Notebook on a minibinder for a tryptophan-centred site

The feature that stands out at this site is a tryptophan, the only one in the target: a broad, flat, mostly greasy side chain that a binder can cover. The target is a bacterial dinitrogenase iron-molybdenum cofactor biosynthesis domain-containing protein, and the sequence used here may be one domain of it. Every structure and every outcome below is computed by a structure prediction model; no assay has measured any of them.

Target sequence: MLNMSNVRLAIPSVRPGGLSAECSGHFGRCDCFTIVEINDGKRVKDTVIDNPPHYEGGCLRPVNLLSEHQVNALVVQGIGAWPLSGFRQAGIEVYQANEPTVQKVVDAFCAGKISPIDDRQVCQHH

Starting binder sequence, a 94-residue minibinder: DDFEDIIFNDEIAEKNQDDPDFAYFIAFAMMLKIKKLLKREPPRTRRRLRRMLRKIERGGKRIRTKREARRFLRMLRREARRLRRIDRRSRRRR

Here is the predicted structure of the unmutated complex.
């Protein structure tokens, strides 16, 4: 379980991103990522980084993109086994939640209501 | 958890050969290892590693079909064998 004292949380988002944005159901095809800094369980800052749709490359691009922005936690609605392994190898812990907005994901995360993804929750039909 | 144990396992490779995300996972792991070796290898080896890195990056841009995923994975397996040899030589020089 990730240490709550210093978290950079990524949430796949629908454009324009930010706390009020809808969450995107697919981390690799989302419009953008909302990056939320959380210190000692409290939100400090949020920014948005684009995930341009013209790039091909499956999960490789999102793993690199998030690593470059020092992300250490990602909240997804679903993920396949190999992308999950890629994020973990990059030092990014993956969490699962189905909240409709970024703000609701952040609130649930800070309240300790979102758990790291369990291997049983990974998409079984690739 | 080493990508080599995964990519050289014939059962795993066969089961996942049509899944672009499998190939991308392997490519990402290889790129991380190449970047680590680039920091410490002599110029000739660094040139080989940079060429390998570019080949992996270019190969990953065009995956649209299962056939293309298999072709990319085959190229990754060949490059992984070369990378393993470079890494073993690097460890012997220390």
């Amino acid at each position: 379980m990730l240490n709550m004292s210093n978290v950079r949380l990524a949430i796949p988002s629908v454009r324009p991103g930010g706390l009020s944005a809808e969450c995107s159901g697919h981390f690799g095809r989302c419009d953008c990522f909302t990056i939320v800094e959380i210190n000692d369980g409290k939100r400090v800052k949020d920014t948005v980084i684009d995930n341009p749709p013209h790039y091909e490359g499956g999960c490789l691009r999102p793993v690199n993109l998030l690593s470059e922005h020092q992300v250490n936690a990602l909240v997804v609605q679903g993920i396949g086994a190999w992308p999950l392994s890629g994020f973990r190898q990059a030092g990014i812990e993956v969490y699962q939640a189905n909240e409709p907005t970024v703000q609701k994901v952040v609130d649930a995360f800070c309240a300790g209501k979102i758990s790291p993804i369990d291997d049983r929750q990974v998409c079984q039909h690739h | 958890d080493d990508f080599e144990d995964i990519i050289f396992n014939d059962e795993i490779a066969e089961k996942n050969q049509d899944d672009p995300d499998f190939a991308y996972f392997i490519a990402f792991a290889m790129m991380l290892k190449i970047k680590k070796l680039l920091k410490r290898e002599p110029p000739r080896t660094r040139r080989r590693l940079r060429r390998m890195l570019r080949k992996i990056e270019r190969g990953g841009k065009r995956i649209r079909t299962k056939r293309e995923a298999r072709r990319f994975l085959r190229m990754l397996r060949r490059e992984a064998r070369r990378l393993r040899r470079i890494d073993r030589r690097s460890r012997r020089r220390r």

The tryptophan is W82. On the target's helices it has P83, S85, G86, Q89 and A90 for company, with C59, L60, V63 and N64 on a second stretch of helix and E56, G57 and G58 in the loop just before it. The site is therefore mostly greasy, with a few polar groups at N64, Q89 and E56. In the starting model, the binder's third helix does most of the work. Its F22 and F25 lie against W82, F25 also reaching S85 and G86; F28 covers L60, V63, N64 and A90; Y24 touches G58 and L60; M31 meets L60; and D21 sits by P83. From the first two helices, I6, I12 and N16 also reach W82, N16 with a hydrogen bond as well. This design is the first current lead.

Trial 1 makes three swaps in the third helix, F25M + F28W + A29E. The variant is predicted to bind far worse, so the current lead stays. Before the swaps, F25 covers W82, S85 and G86, F28 covers L60, V63, N64 and A90, and A29 only grazes Q89. Afterwards the model settles on no reliable placement, so there are no new contacts to read. The larger tryptophan and the new charge may each fit poorly on a greasy patch, but the trial cannot separate them.

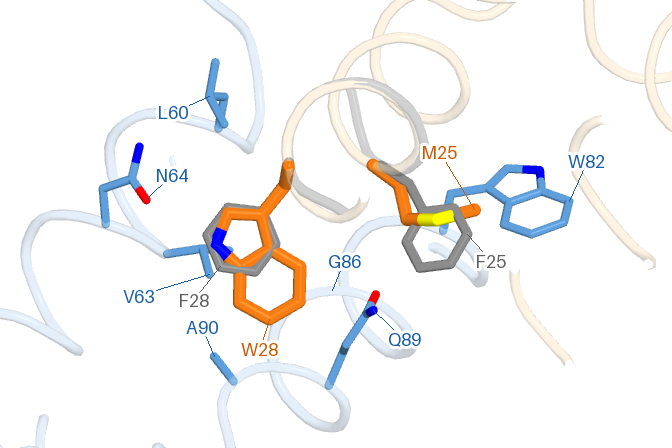
Close-up of F25M and F28W laid onto the earlier design's pose, with old side chains gray, new ones orange, and target residues L60, V63, N64, W82, G86, Q89 and A90 blue. Throughout, dashed lines are the polar contacts of just the one model drawn; the description keeps to bonds found in a majority of the models.

Trial 2 pairs A29L in the third helix with K61A in the fourth. Together they are predicted to be helpful, and the variant becomes the current lead. A29 had barely reached the target's Q89, while L29 lies firmly against it. K61 had brushed E56, and A61 only brushes Y55. D21 also gains contact with W82. The longer greasy side chain at 29 probably helps by covering more surface, though the two swaps are not tested apart.

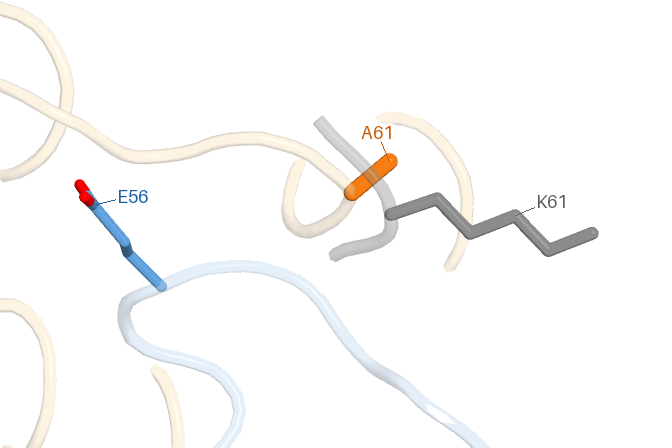
Close-up of K61A beside the target's E56.

Trial 3 is a single swap, F28V, in the middle of the third helix. The model now rates the design far more likely to bind, and it takes over as the current lead. In the previous lead, F28 touches the target's V63, G86 and Q89; V28 touches C59, L60, V63 and G86. The binder also resettles: Y24 moves from L60 to E56, F25 adds Q89, A27 adds L60, and D21 gives up C59 and W82. A plausible reading is that the smaller side chain lets the helix sit better between the target's two helical stretches.

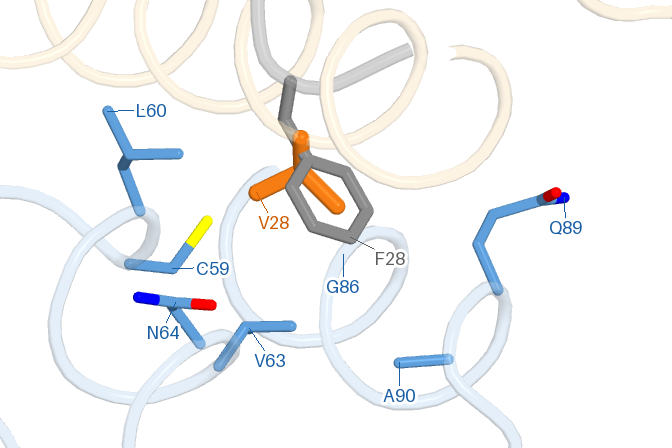
Close-up of F28V with the target's C59, L60, V63, N64, G86, Q89 and A90.

Trial 4 combines D2V in the first helix, Y24M in the third and E68D in the fifth. The combination is predicted to bind better and is carried forward as the current lead. D2 had only grazed the target's Q89, and V2 now rests on it. Y24 had touched E56 and G58; M24 keeps both and adds L60. Position 68 has no steady contact with the target before or after, and R62 loses its contact with Y55. Trading a charge for a greasy side chain at 2 may account for part of the gain, but the three swaps share the credit.

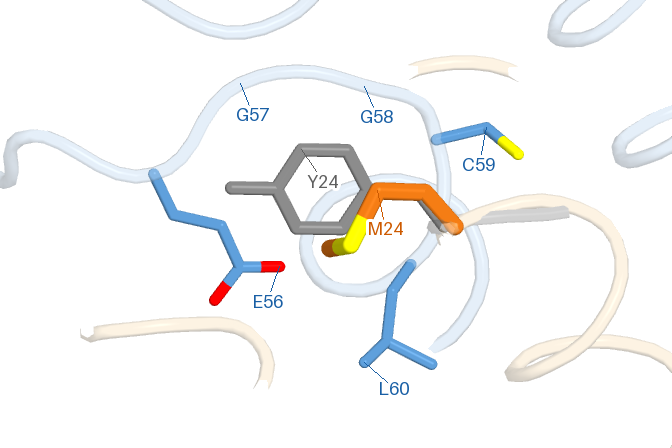
Close-up of Y24M with the target's E56, G57, G58, C59 and L60.

Trial 5 tries F22E + L29S, both in the third helix. This is predicted to be very harmful, and the current lead is kept. F22 lies on the target's W82 and L29 on Q89; with both replaced, the model finds no placement it can trust. Glutamate brings a negative charge to the spot where an aromatic ring had faced W82, which is a likely cause, although serine at 29 may add to the loss.

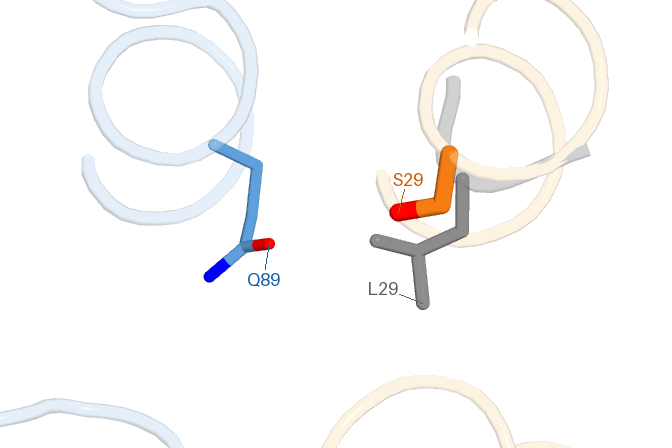
Close-up of L29S laid onto the earlier design's pose, beside the target's Q89.

Trial 6 changes position 22 alone, with F22I. It is far less likely to bind, by the model, and the current lead holds. F22 had rested on W82, and no dependable pose remains to show where I22 would go. Isoleucine is greasy too, so greasiness alone does not seem to be enough here; the flat aromatic ring is probably what matters against the target's tryptophan.

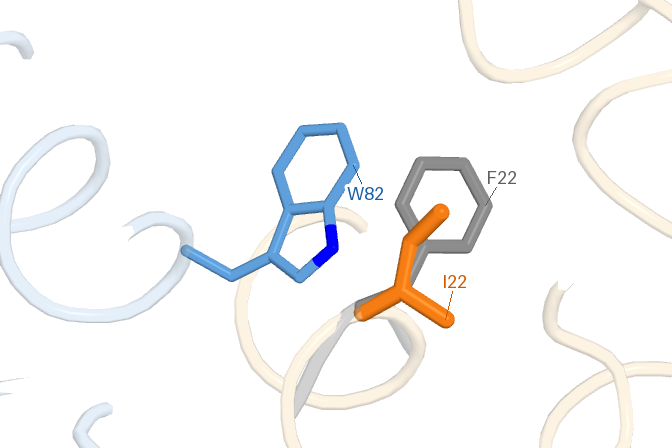
Close-up of F22I facing the target's W82.

Trial 7 joins F25A in the third helix to I56Q in the fourth. The pair is predicted to bind far worse, leaving the current lead in place. F25 had spanned the target's W82, S85, G86 and Q89, whereas A25 reaches only W82 and P83. I56 had grazed L60, and Q56 has no steady contact. The binder shifts: F3 moves onto S85, G86 and Q89, while V2 leaves Q89, M24 leaves E56, and N16 loses its hydrogen bond to W82. Losing the large ring at 25 would plausibly loosen the fit, but the swap at 56 could be responsible as well.

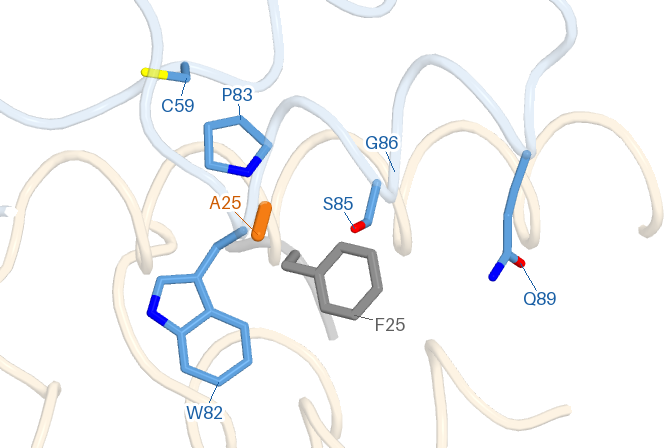
Close-up of F25A with the target's C59, W82, P83, S85, G86 and Q89.

Trial 8 puts two swaps in the fourth helix, E57N + G60L. The outcome is predicted to be strongly harmful, and the current lead remains. E57 makes a hydrogen bond to the target's N64, and G60 just brushes E56. No trustworthy pose follows the change. Asparagine is polar but shorter than glutamate and uncharged, so it may not replace that bond; the bulk added at 60 is an equally open explanation.

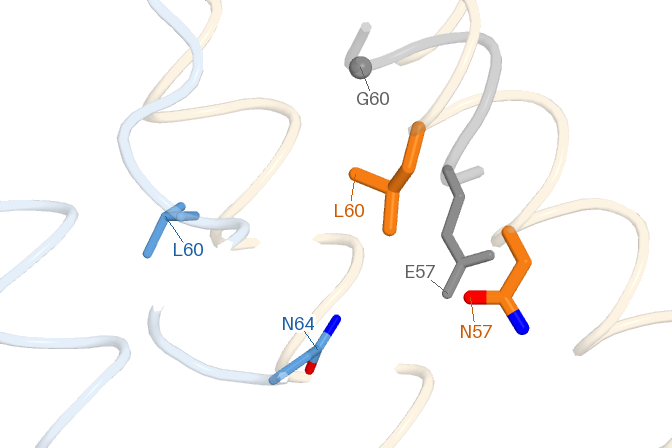
Close-up of E57N and G60L near the target's L60 and N64.

Trial 9 spreads its swaps over three helices: I6S + F25I + E57M. The model predicts far worse binding, so the current lead is unchanged. I6 no longer has a steady target contact in this lead, whereas F25 covers W82, S85, G86 and Q89, and E57 bonds to N64. The variant yields no pose worth reading. Methionine cannot offer the charged group that glutamate has, and isoleucine has no ring, so either loss could contribute.

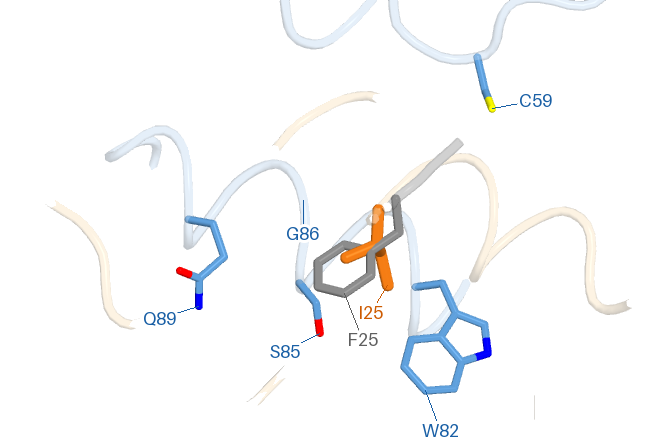
Close-up of F25I with the target's C59, W82, S85, G86 and Q89.

Trial 10 tests I56Q by itself. On its own it is predicted to be very harmful, and the current lead stands. I56 only grazes the target's L60, so the loss of that touch hardly explains so large a drop. A greasy residue may be needed here to support the binder's own fold, but the contacts cannot show it. The result also means that the failure in trial 7 need not come from position 25.

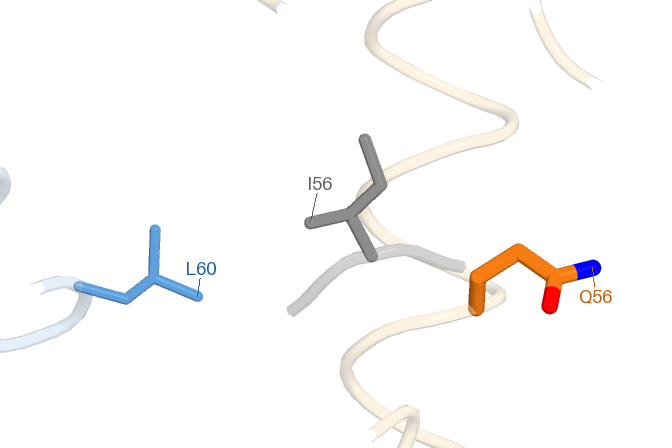
Close-up of I56Q laid onto the earlier design's pose, near the target's L60.

Trial 11 makes F22L + M31F in the third helix. It is much less likely to bind, by the model, and the current lead carries on. L22 still touches W82, as F22 did, so contact alone does not secure the position. M31 had met the target's L60 and N64, while F31 keeps only N64. Elsewhere, M24 leaves E56, V28 leaves C59, and K35 loses its hydrogen bond to N64. The missing ring at 22 fits the result of F22I, though the stiffer, bulkier side chain at 31 may also disturb the fit.

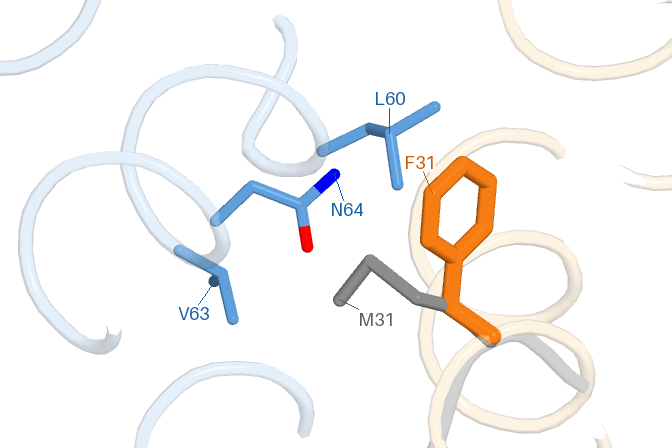
Close-up of M31F with the target's L60, V63 and N64.

Trial 12 pairs F25I with M31S. The prediction is again far worse, and the current lead is retained. F25 had covered W82, S85, G86 and Q89, and M31 had covered L60 and N64; the changed binder has no reliable placement. Both new side chains are smaller than the old ones, and serine is polar, so lost greasy cover is a reasonable guess for the pair as a whole.

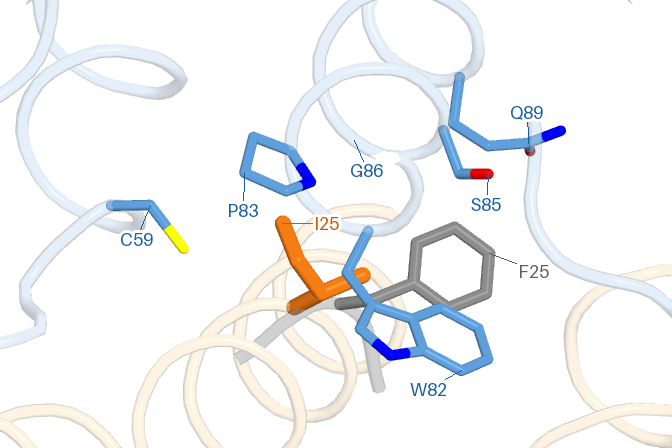
Close-up of F25I with the target's C59, W82, P83, S85, G86 and Q89.

Trial 13 is one swap in the first helix, V2I. It is predicted to be harmless, with binding about the same, and the current lead is not replaced. V2 and I2 both rest on the target's Q89, and M31 picks up V63. The two side chains are close in size and equally greasy, which suits the lack of change.

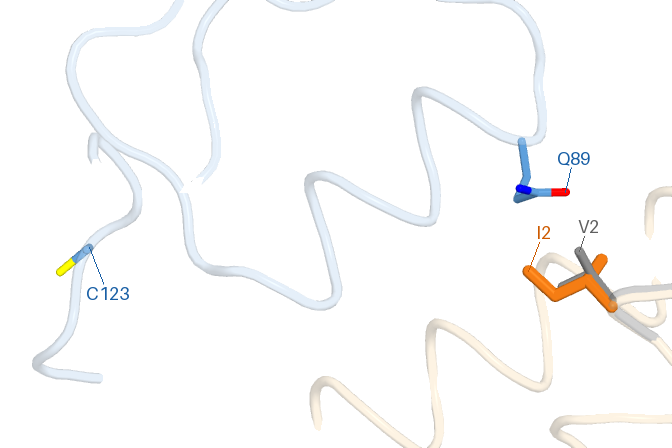
Close-up of V2I with the target's Q89 and C123.

Trial 14 gathers F25M + L32F + K35L along the third helix. Binding is predicted to be far worse, and the current lead stays put. The old side chains held W82, S85, G86 and Q89 from position 25, Q89 and A90 from 32, and a hydrogen bond to N64 from 35. No believable pose replaces them. Leucine cannot make the bond that lysine made, which may be part of the cause, but three swaps at once leave the blame shared.

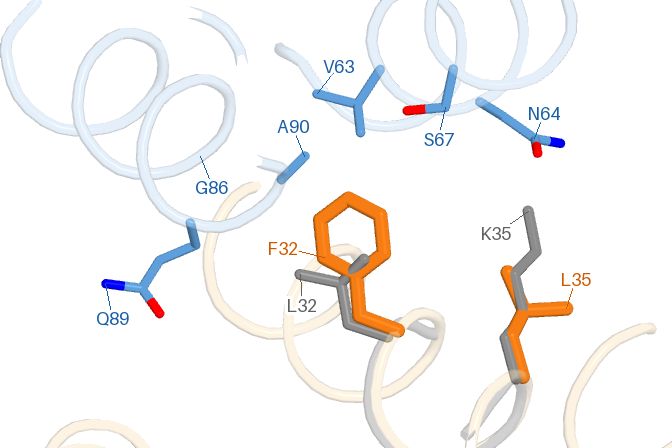
Close-up of L32F and K35L laid onto the earlier design's pose, with the target's V63, N64, S67, G86, Q89 and A90.

Trial 15 changes only position 31, with M31E. This single swap is predicted to be highly harmful, so the current lead survives. M31 had rested on the target's L60 and N64; E31 forms a hydrogen bond to N64 but gives up L60. The binder shifts, and V2 loses Q89, M24 loses E56 and V28 loses C59. The new bond evidently does not make up for placing a charge where a greasy side chain had met L60.

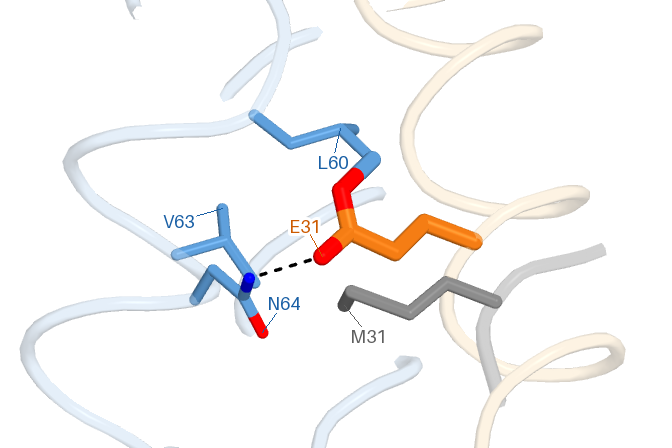
Close-up of M31E with the target's L60, V63 and N64.

Trial 16 swaps one basic residue for another, K35R. The model sees no real difference in binding, and the current lead remains as it was. Lysine and arginine at 35 both make a hydrogen bond to the target's N64. Both are long and positively charged, which probably explains why one can stand in for the other.

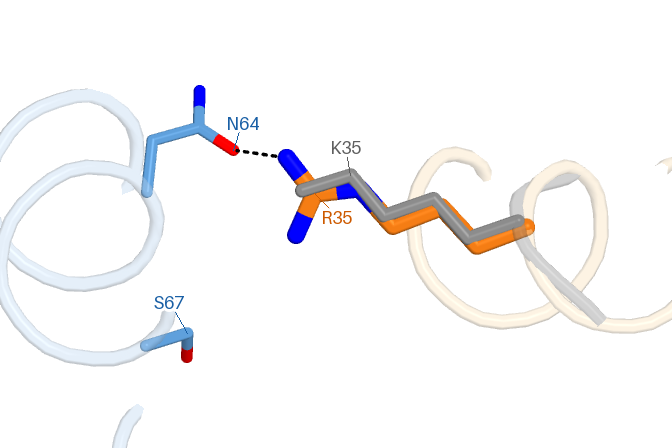
Close-up of K35R with the target's N64 and S67.

Trial 17 brings in N16Y + F22W + M24R. The variant is far less likely to bind, by the model, and the current lead is kept. N16 had touched and hydrogen-bonded to W82, F22 had lain on W82, and M24 had covered E56, G58 and L60. The model offers no firm pose afterwards. Tryptophan keeps an aromatic ring at 22 but is larger, and arginine puts a charge near L60; either may crowd or unsettle the site, as may the bulk of tyrosine at 16.

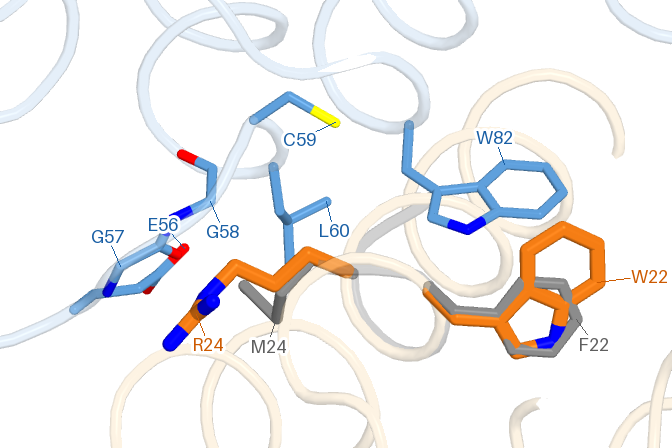
Close-up of F22W and M24R laid onto the earlier design's pose, with the target's E56, G57, G58, C59, L60 and W82.

Trial 18 sets D21L + L32F in the third helix beside A61M in the fourth. Together they are predicted to bind far worse, and the current lead is left unchanged. L21 still touches P83, as D21 did. L32 had covered Q89 and A90, while F32 only grazes Q89. M61 brushes the target's G58 and R61 where A61 had brushed E56. The pose moves, and V2 loses Q89 while M24 loses E56 and G58. The larger ring at 32 may fit poorly, but no single swap can be blamed.

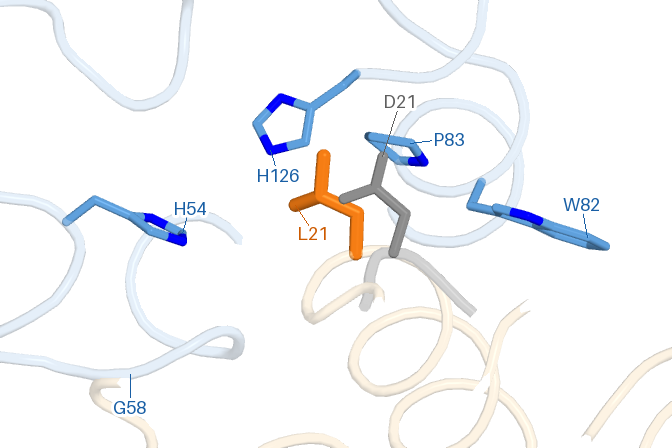
Close-up of D21L with the target's H54, G58, W82, P83 and H126.

The best design overall is the one from trial 4, which carries A29L, K61A, F28V, D2V, Y24M and E68D. It is predicted to bind far better than the starting design.

Final binder sequence: DVFEDIIFNDEIAEKNQDDPDFAMFIAVLMMLKIKKLLKREPPRTRRRLRRMLRKIERGGARIRTKRDARRFLRMLRREARRLRRIDRRSRRRR

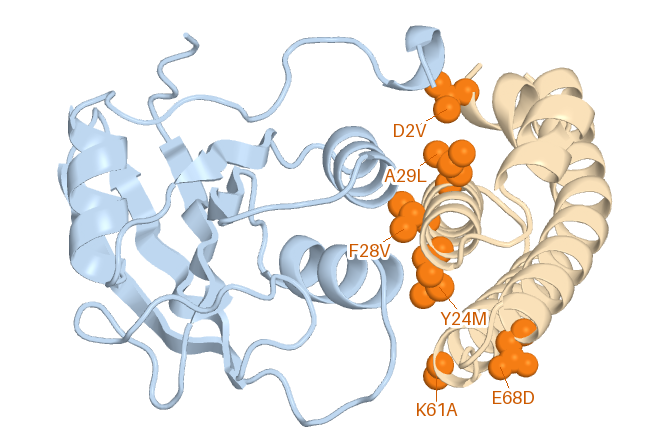
The whole final complex, with the target pale blue, the binder pale orange, and the side chains that differ from the start shown as orange spheres.

What this target wants, as far as the predictions go, is a greasy third helix with well-chosen sizes along it. At 22 they favor phenylalanine against W82: isoleucine fails there alone, and leucine, glutamate and tryptophan fail in company. Phenylalanine at 25, covering W82, S85, G86 and Q89, also looks worth keeping, since alanine, isoleucine and methionine all appear in failing sets, though none was tried alone. At 28 the predictions favor compact valine over phenylalanine, between C59, L60, V63 and G86. Methionine suits 31, by L60 and N64, and glutamate there is costly even with a hydrogen bond. Leucine at 29, methionine at 24 and valine at 2 all arrive in improving sets, and isoleucine serves as well as valine at 2.

The polar partners are few. A long basic side chain at 35, lysine or arginine, keeps the bond to N64, and E57 bonds to the same residue, though its replacements were tested only alongside other swaps. N16 bonds to W82 and is best left alone on similar, unseparated evidence. I56 should stay greasy, even though its contact with the target is slight. The things to avoid are charge against the greasy patch around L60, loss of the ring facing W82, and extra bulk where the helix already fits closely.